A phenylalanine sits next to last in the chain of CesT, a Tir chaperone family protein from Pseudomonas, offering its ring from a loop beside a site built of helices and strands. Here a 64-residue minibinder is edited against that site. All structures and binding effects are computed, and none has been measured in a laboratory.

The target: MMDSQAVDTQAFLDAFMTLMQECAMPLFEEARTYAQGAGLEVRLELHGAEKASPGLCLLVNYPDGQLEHGFNSCCITAEPSLQKVLHEDFYSDSNQRRVQRGKLASINQMVLHTRLATFFQTAFGLQPDYIAKQHPTGFW

The starting binder: QLRLFALDLKGYKILNFDDFSFNDDDDDDDDYFFVATFTAKDEKGNIYSFRGYFYGDKVIFELQ

Here is the predicted structure of the unmutated complex.
């Protein structure tokens, strides 16, 4: 028999993983396709609920993978004990890492497109037009 | 003084997002959970800075 906190933690993880599969994954797949079309090296990693840091990470590097450049990352991971989401961006060239805690509701298209647009601009100076095309009437 | 209005981005094109942050405070369900600053251009080419506060069911834009 699980106590009330253990039940709440499992319910959070189930909801989080559903959002990863149904909301975040399609958006990150679009980002992977965009990055590949721009000639970048890209990996998309989904970590299951059983992992220490469940979630989704997009890793992107310059096209030749030169030794002086590393992967930049845009990640969404769970902090199940606090029922929070961790939004993490890492920029290899500047060694800048930003981790921000959000509610489960922060996993939505507008937030994730904002994060992805910022990520591609900051890491590579790119403007992903595919994001702008999906918001012709503004924010939802 | 702050100027607040709802903006659906009709007539504006977002040029870039400058920053964003999250509000994770569970004690105020009526507060925003996400805020972003961005630069946008109107149909005449004028460039503006906006801040958007997201409340789940609405977004309120503030001209900077």
């Amino acid at each position: 028999m699980m106590d009330s906190q253990a039940v709440d933690t499992q319910a959070f993880l189930d909801a989080f993983m559903t959002l990863m599969q149904e909301c975040a994954m399609p958006l990150f797949e679009e980002a992977r396709t965009y990055a590949q079309g721009a000639g970048l090296e890209v990996r998309l990693e989904l970590h299951g609920a059983e992992k220490a840091s469940p979630g989704l990470c997009l890793l992107v590097n310059y096209p030749d993978g030169q030794l002086e450049h590393g992967f930049n990352s845009c990640c969404i991971t769970a902090e199940p004990s606090l029922q929070k989401v961790l939004h993490e961006d890492f920029y290899s060239d500047s060694n800048q890492r930003r981790v921000q805690r959000g509610k489960l509701a922060s996993i939505n298209q507008m937030v994730l497109h904002t994060r992805l647009a910022t990520f591609f601009q900051t890491a590579f100076g790119l403007q992903p037009d595919y994001i702008a095309k999906q918001h012709p009437t503004g924010f939802w | 003084q702050l100027r607040l209005f709802a903006l659906d981005l009709k007539g504006y094109k977002i040029l870039n997002f400058d920053d964003f942050s999250f509000n994770d405070d569970d004690d105020d369900d009526d507060d925003y959970f996400f805020v972003a600053t961005f630069t946008a251009k109107d149909e005449k080419g004028n460039i503006y800075s906006f801040r958007g506060y997201f409340y789940g069911d609405k977004v309120i834009f503030e001209l900077q």

Residues numbered up to 64 below are the binder's, and higher numbers are the target's. At the start, the binder's first strand runs from the target's Phe139, past the helix carrying Thr114 and Thr118, to Arg98 and Gln100. An acidic binder loop then meets Lys84 and Lys103. Each round makes swaps in the parent, the best design so far.

Round one puts leucine in place of Phe20, which rests on Arg115 and Thr118, and glutamate in place of Gly56, which has no steady contact. There is reason to expect binding neither stronger nor weaker, so the parent stays. Leu20 reaches Thr114 and Glu56 grazes Met110, but the binder shifts and Asp19 loses its salt bridge to Arg98. Gains and losses may cancel.

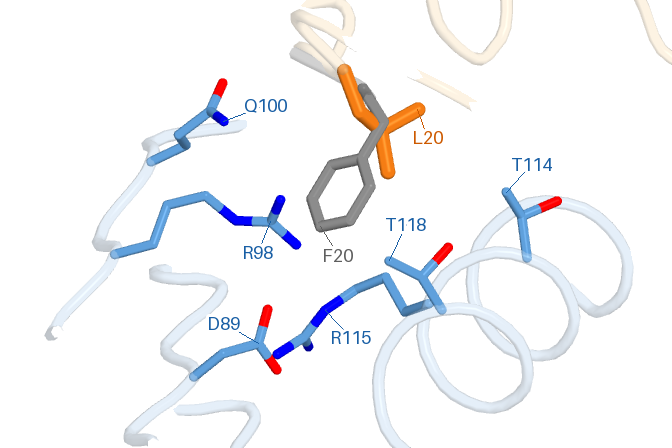
Leucine in place of Phe20 near Thr114, Arg115 and Thr118, with the old side chain gray, the new one orange and target residues blue. Only one of the repeated predictions is pictured each time, with dashes for its possible hydrogen bonds; a bond that most other predictions lack is treated as absent in the text.

Round two tries leucine in place of Ala6, a loop residue clear of the target, and lysine in place of Asp25, which makes a backbone hydrogen bond with Lys103. Predicted binding goes down sharply, and no reliable complex emerges. A positive charge beside the target's lysines may be unwelcome.

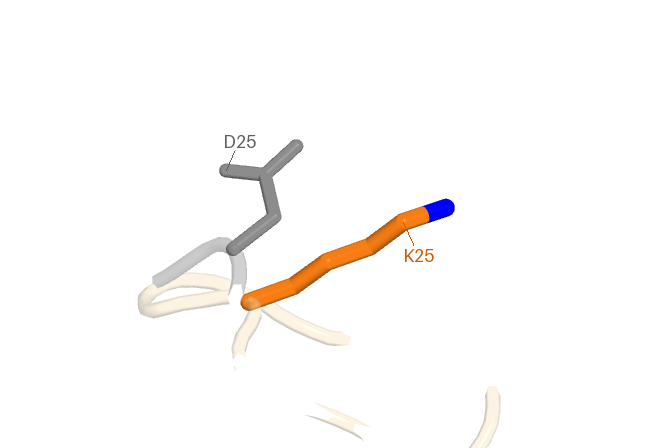
Lysine in place of Asp25, with no target residue close enough to draw.

Round three combines leucine in place of Ala6 with glutamate in place of Gly56, neither a steady contact. The binder bearing them is predicted to underperform the parent badly. Neither new side chain settles on the target, and the binder moves, losing touch with Gly138 and Ala117. The contacts do not explain so large a drop.

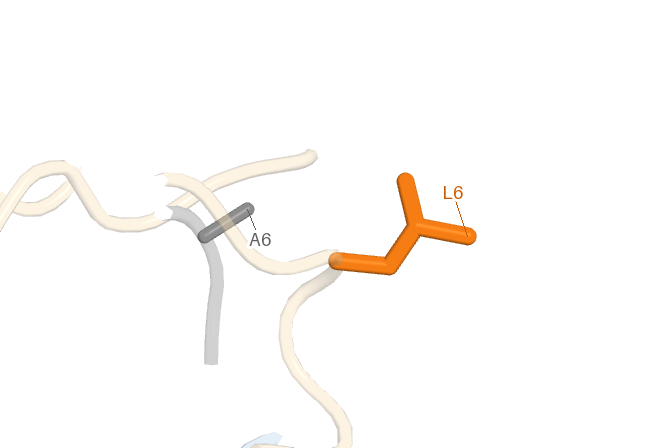
Leucine in place of Ala6, with the old binder laid onto the new pose and no target residue in range.

Round four brings tryptophan in place of Phe17, which lies against Thr114, Ala117 and Phe139, and aspartate in place of Ser21, which brushes Arg98 and Gln100. There is reason to expect much weaker binding. No convincing pose is found. Aspartate tends to suit strands poorly, though either swap could be responsible.

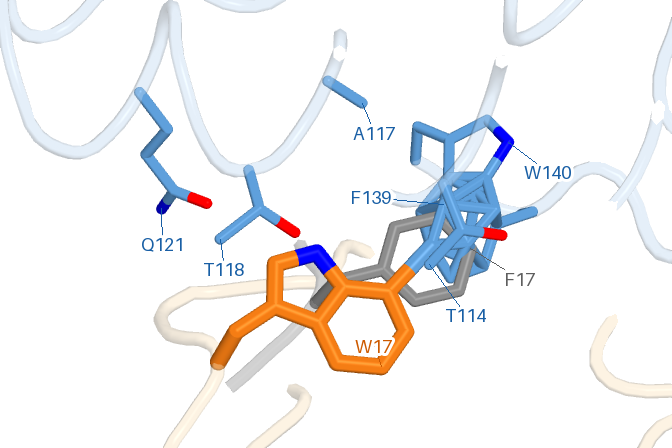
Tryptophan in place of Phe17, near Thr114, Ala117, Gln121 and Phe139.

Round five has arginine in place of Asn16, which skims Gln121, leucine in place of Phe20 on Arg115 and Thr118, and arginine in place of Leu63, away from the interface. Computed binding falls steeply, leaving no trustworthy pose. Leucine was tolerated in round one, so suspicion leans toward the arginines.

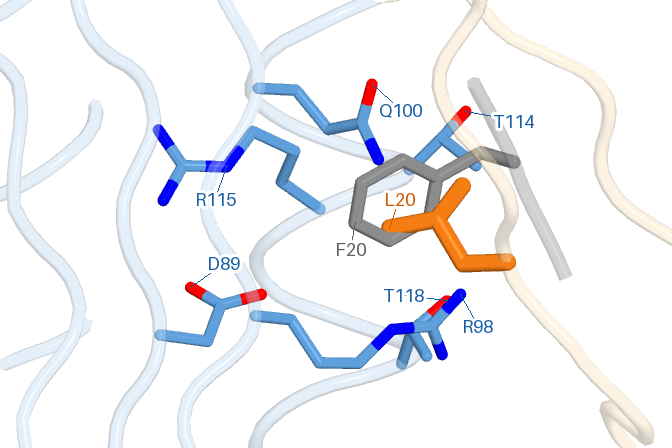
Leucine in place of Phe20, beside Gln100, Arg115 and Thr118.

Round six uses arginine in place of Lys10, aspartate in place of Ser21 and glutamate in place of Asp25. The old residues respectively graze Thr137, brush Arg98 and Gln100, and bond with Lys103. This binder is predicted to fall far short of the parent and has no dependable pose. Two swaps keep their charge, which points tentatively to Asp21 again.

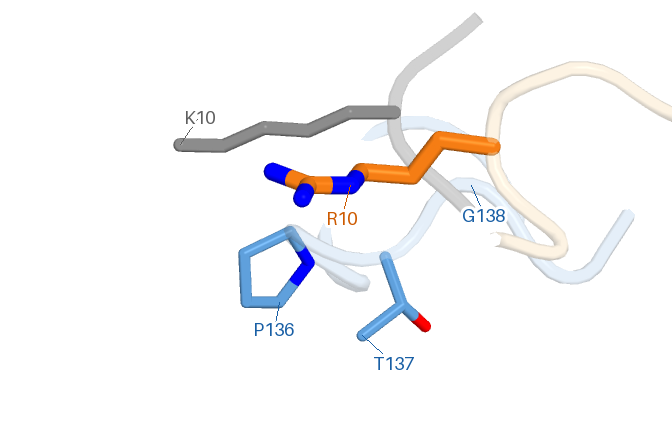
Arginine in place of Lys10, near Pro136, Thr137 and Gly138.

Round seven sets leucine in place of Lys10, at the edge of Thr137, and tyrosine in place of Phe17, on Thr114, Ala117 and Phe139. We can expect these to weaken binding greatly. Without a credible complex, the cause is unclear, although burying tyrosine's hydroxyl without a partner could be costly.

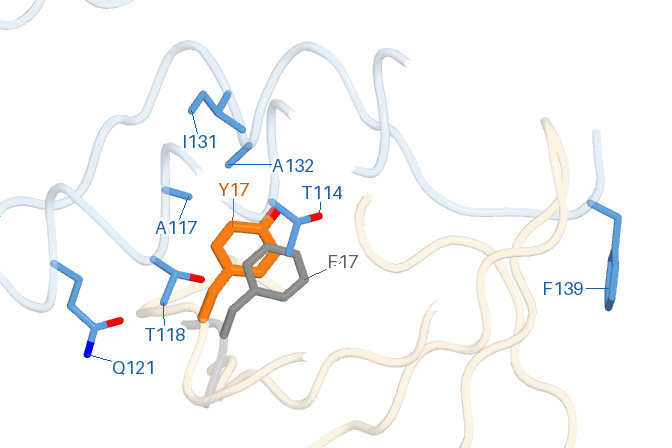
Tyrosine in place of Phe17, near Thr114, Ala117 and Phe139.

Round eight puts tryptophan in place of Phe17 in that same spot, alanine in place of Phe33, which touches Ser106, and methionine in place of Phe34, which covers Met110, Val111 and Thr114. Predicted binding goes up, and this becomes the parent. Trp17 trades Phe139 for Thr118 and adds a backbone hydrogen bond with Gln121, to which Asn16 now bonds too. Ala33 keeps Ser106, and Met34 keeps Val111 and Thr114. Given round four, tryptophan seems to depend on its company; perhaps the slimmer second strand lets it settle.

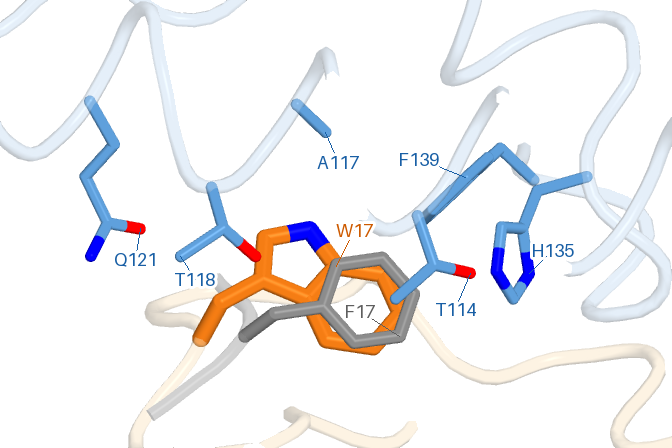
Tryptophan in place of Phe17, with Thr114, Ala117, Thr118 and Gln121.

Round nine tries phenylalanine in place of Leu15, whose backbone contact is with Gln127, leucine in place of Phe20 on Arg115 and Thr118, and leucine in place of Phe22, nestled among His87, Gln100, Ser106, Val111 and Arg115. The resulting binder is modelled as far worse than the parent, with no reliable pose. Leucine may be unable to fill the space of the Phe22 ring.

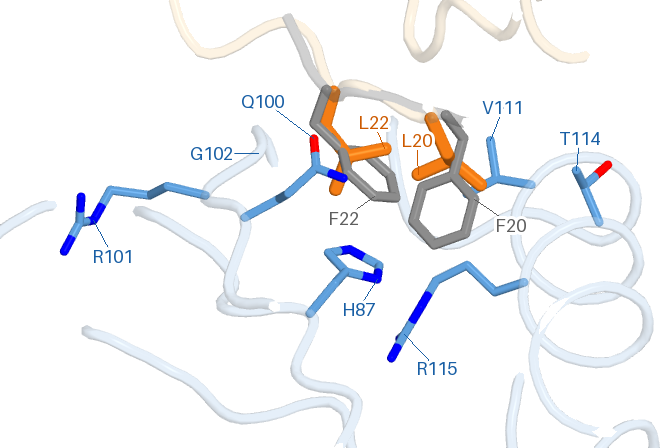
Leucines in place of Phe22 and Phe20, near His87, Gln100, Val111 and Arg115.

Round ten places glutamate at two loop sites, in place of Leu7, which has no steady contact, and of Gly56, which skims Asn108 and Met110. There is reason to expect stronger binding, and both swaps are carried forward. Glu56 rests on Ala105, and neighbouring Tyr55 gains a backbone hydrogen bond with Asn108, while Glu7 stays free. The loop at 56 may be better seated, though the same swap brought no gain in earlier combinations.

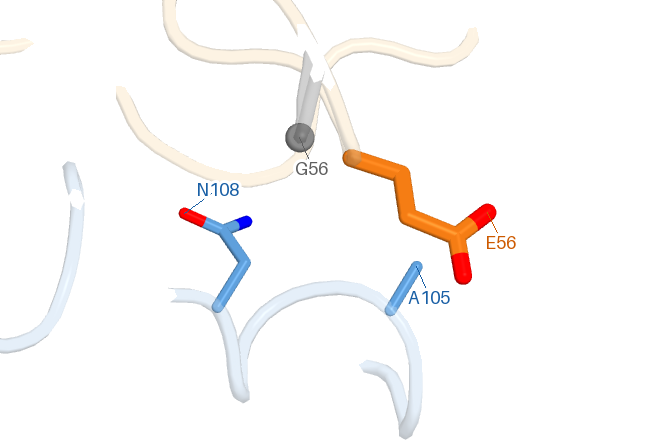
Glutamate in place of Gly56, beside Ala105 and Asn108.

Round eleven has serine in place of Leu15, which bonds with Gln127, and histidine in place of Phe20, still on Arg115 and Thr118. Binding is predicted to drop heavily, and no firm pose appears. Both swaps make the strand more polar, which could harm packing or the fold.

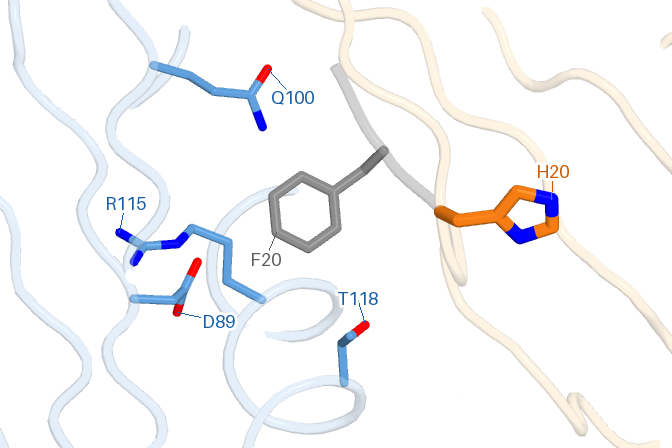
Histidine in place of Phe20, laid onto the parent's pose near Gln100, Arg115 and Thr118.

Round twelve brings valine in place of Ile14, which touches Phe139 and Trp140, and leucine in place of Phe20 on Arg115 and Thr118. The binder bearing them is predicted to outperform the parent and replaces it. Val14 holds both aromatic partners. Leu20 preserves the old contacts, including backbone hydrogen bonds with Arg98 and Gln100, and adds Thr114. A branched side chain may fit the helix better in this parent, but valine could share the credit.

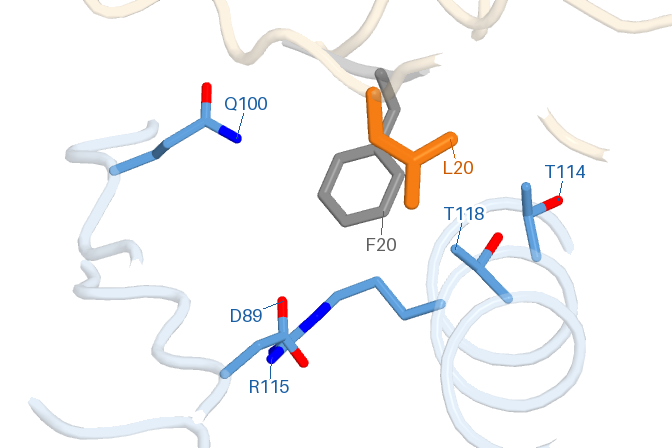
Leucine in place of Phe20, against Thr114, Arg115 and Thr118.

Round thirteen uses aspartate in place of Lys10, arginine in place of Leu15 and phenylalanine in place of Leu20. Lys10 grazes Thr137, Leu15 now only brushes Gln121 and Gln127, and Leu20 lies along the helix. Much weaker binding is expected. Asp10 and Arg15 find no steady partner, and Phe20 misses Thr114. Hydrogen bonds also vanish between Gly11 and Thr137, Asn16 and Gln121, and Phe22 and Gln100, suggesting that the whole edge has loosened.

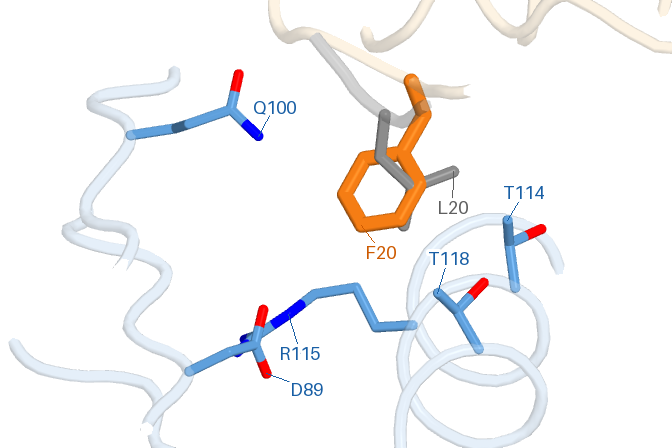
Phenylalanine in place of Leu20, near Thr114, Arg115 and Thr118.

Round fourteen sets isoleucine in place of Glu7, just within reach of Thr137, and valine in place of Phe54, which spans Met110, Val111, Thr114 and Trp140. Computed binding goes down a long way. Ile7 makes no steady contact, Val54 retains only Met110 and Val111, and Tyr55 lets go of Asn108. Valine is probably too short to bridge from the helix to Trp140.

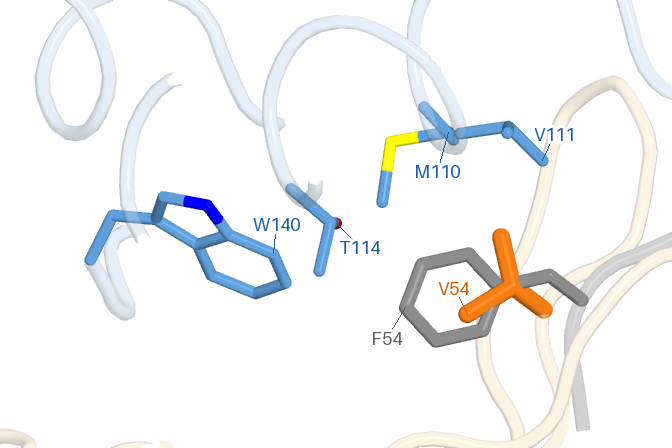
Valine in place of Phe54, with Met110, Val111, Thr114 and Trp140.

Round fifteen tries phenylalanine in place of Leu20 on the helix, histidine in place of Phe22 by His87 and Val111, and tyrosine in place of Phe38 on Phe139. This binder is predicted to trail the parent by a wide margin and lacks a convincing pose. The polar groups at 22 and 38 may be poorly matched to nonpolar packing.

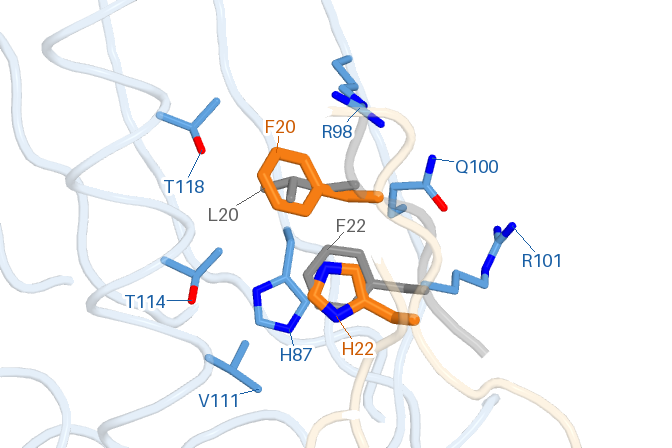
Histidine in place of Phe22 and phenylalanine in place of Leu20, near His87, Gln100, Val111 and Thr114.

Round sixteen puts aspartate in place of Phe22 in the same niche, isoleucine in place of Val59 on Met110, and methionine in place of Phe61 on Phe139. There is reason to expect far weaker binding, and no dependable complex forms. Every replacement of Phe22 has fared this way, which suggests the ring matters, although it was never changed alone.

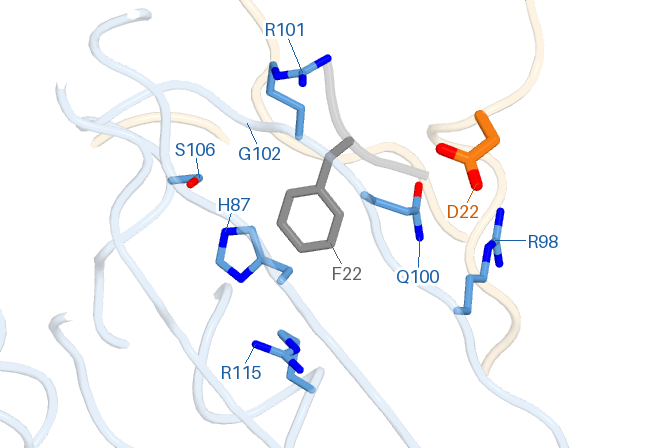
Aspartate in place of Phe22, laid onto the parent's pose near His87, Gln100, Ser106 and Arg115.

Round seventeen has valine in place of Leu9 on Phe139, leucine in place of Tyr55, which bonds with Asn108, and alanine in place of Trp17, which covers Thr114, Ala117, Thr118, Gln121 and Trp140. Predicted binding declines steeply. Val9 keeps Phe139, but Leu55 only skims Asn108 and Met110, and Ala17 retains just Trp140. The salt bridge to Arg98 also goes. Stripping the broad ring off the helix is the likeliest cause.

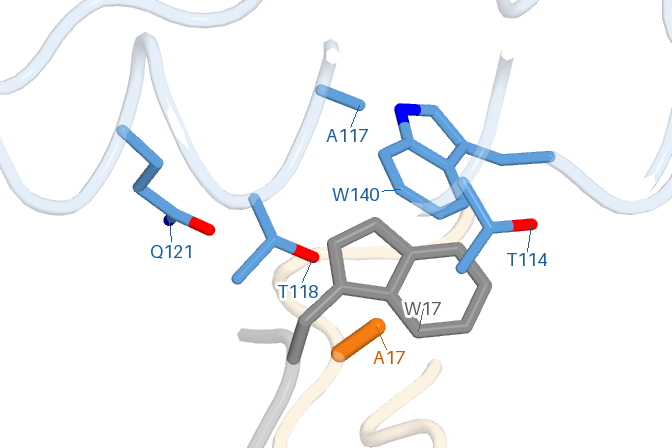
Alanine in place of Trp17, near Thr114, Ala117, Thr118, Gln121 and Trp140.

Round eighteen brings glutamine in place of Glu7, beside Thr137, and glutamate in place of Asp24, which touches Arg101 and makes a backbone hydrogen bond with Lys84. The binder bearing them is predicted to perform like the parent, which stays. Both new residues keep the old contacts, while Asp31 and Tyr32 take over from Asp25 in bonding with Lys103. This loop seems able to rearrange at little cost.

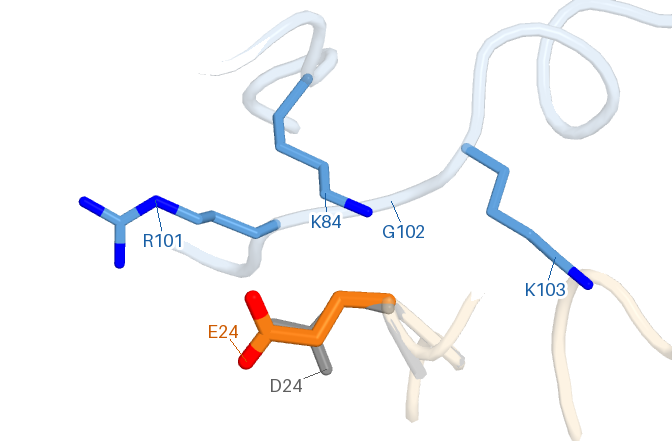
Glutamate in place of Asp24, near Lys84, Arg101 and Lys103.

The best design overall comes from round twelve and carries Glu7, Val14, Trp17, Leu20, Ala33, Met34 and Glu56. It is predicted to bind far better than the start, with a confidently modelled interface.

Its sequence: QLRLFAEDLKGYKVLNWDDLSFNDDDDDDDDYAMVATFTAKDEKGNIYSFRGYFYEDKVIFELQ

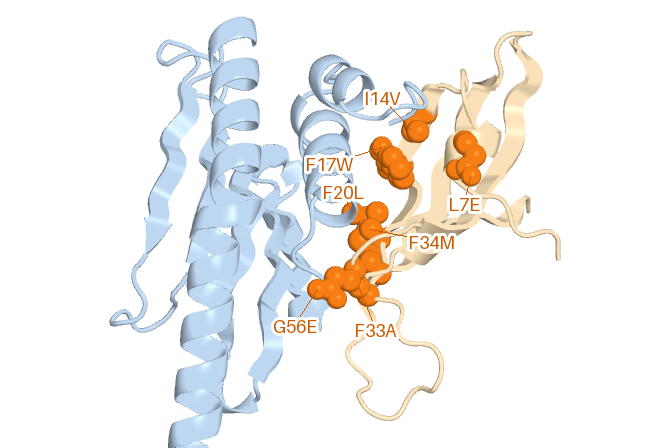
The final complex, with the target pale blue, the binder pale orange and the changed side chains as orange spheres.

The predictions favor a binder that lays a nonpolar strand across the target's helix: tryptophan at 17 over Thr114 to Gln121, leucine at 20 against Thr114, Arg115 and Thr118, and phenylalanine at 22 between His87 and Val111. Backbone hydrogen bonds with Arg98 and Gln100 hold that strand in line. Phe54 bridges Met110 and Trp140, slimmer residues serve at 33 and 34, and Leu9, Val14, Phe38 and Phe61 gather around the target's Phe139. At the rim, the favored design pairs Asp19 with Arg98 and Asp26 with Lys84, and seats Tyr55 and Glu56 by Asn108 and Ala105.

The same predictions argue against shrinking the rings at 17, 22 and 54, or making 20 and 22 polar. Leucine at 6, aspartate at 21 and changes at 10, 15 and 25 appear only in designs with much weaker predicted binding. Since swaps always came in groups, these preferences are inferences, and even the favored ones depend on the rest of the binder.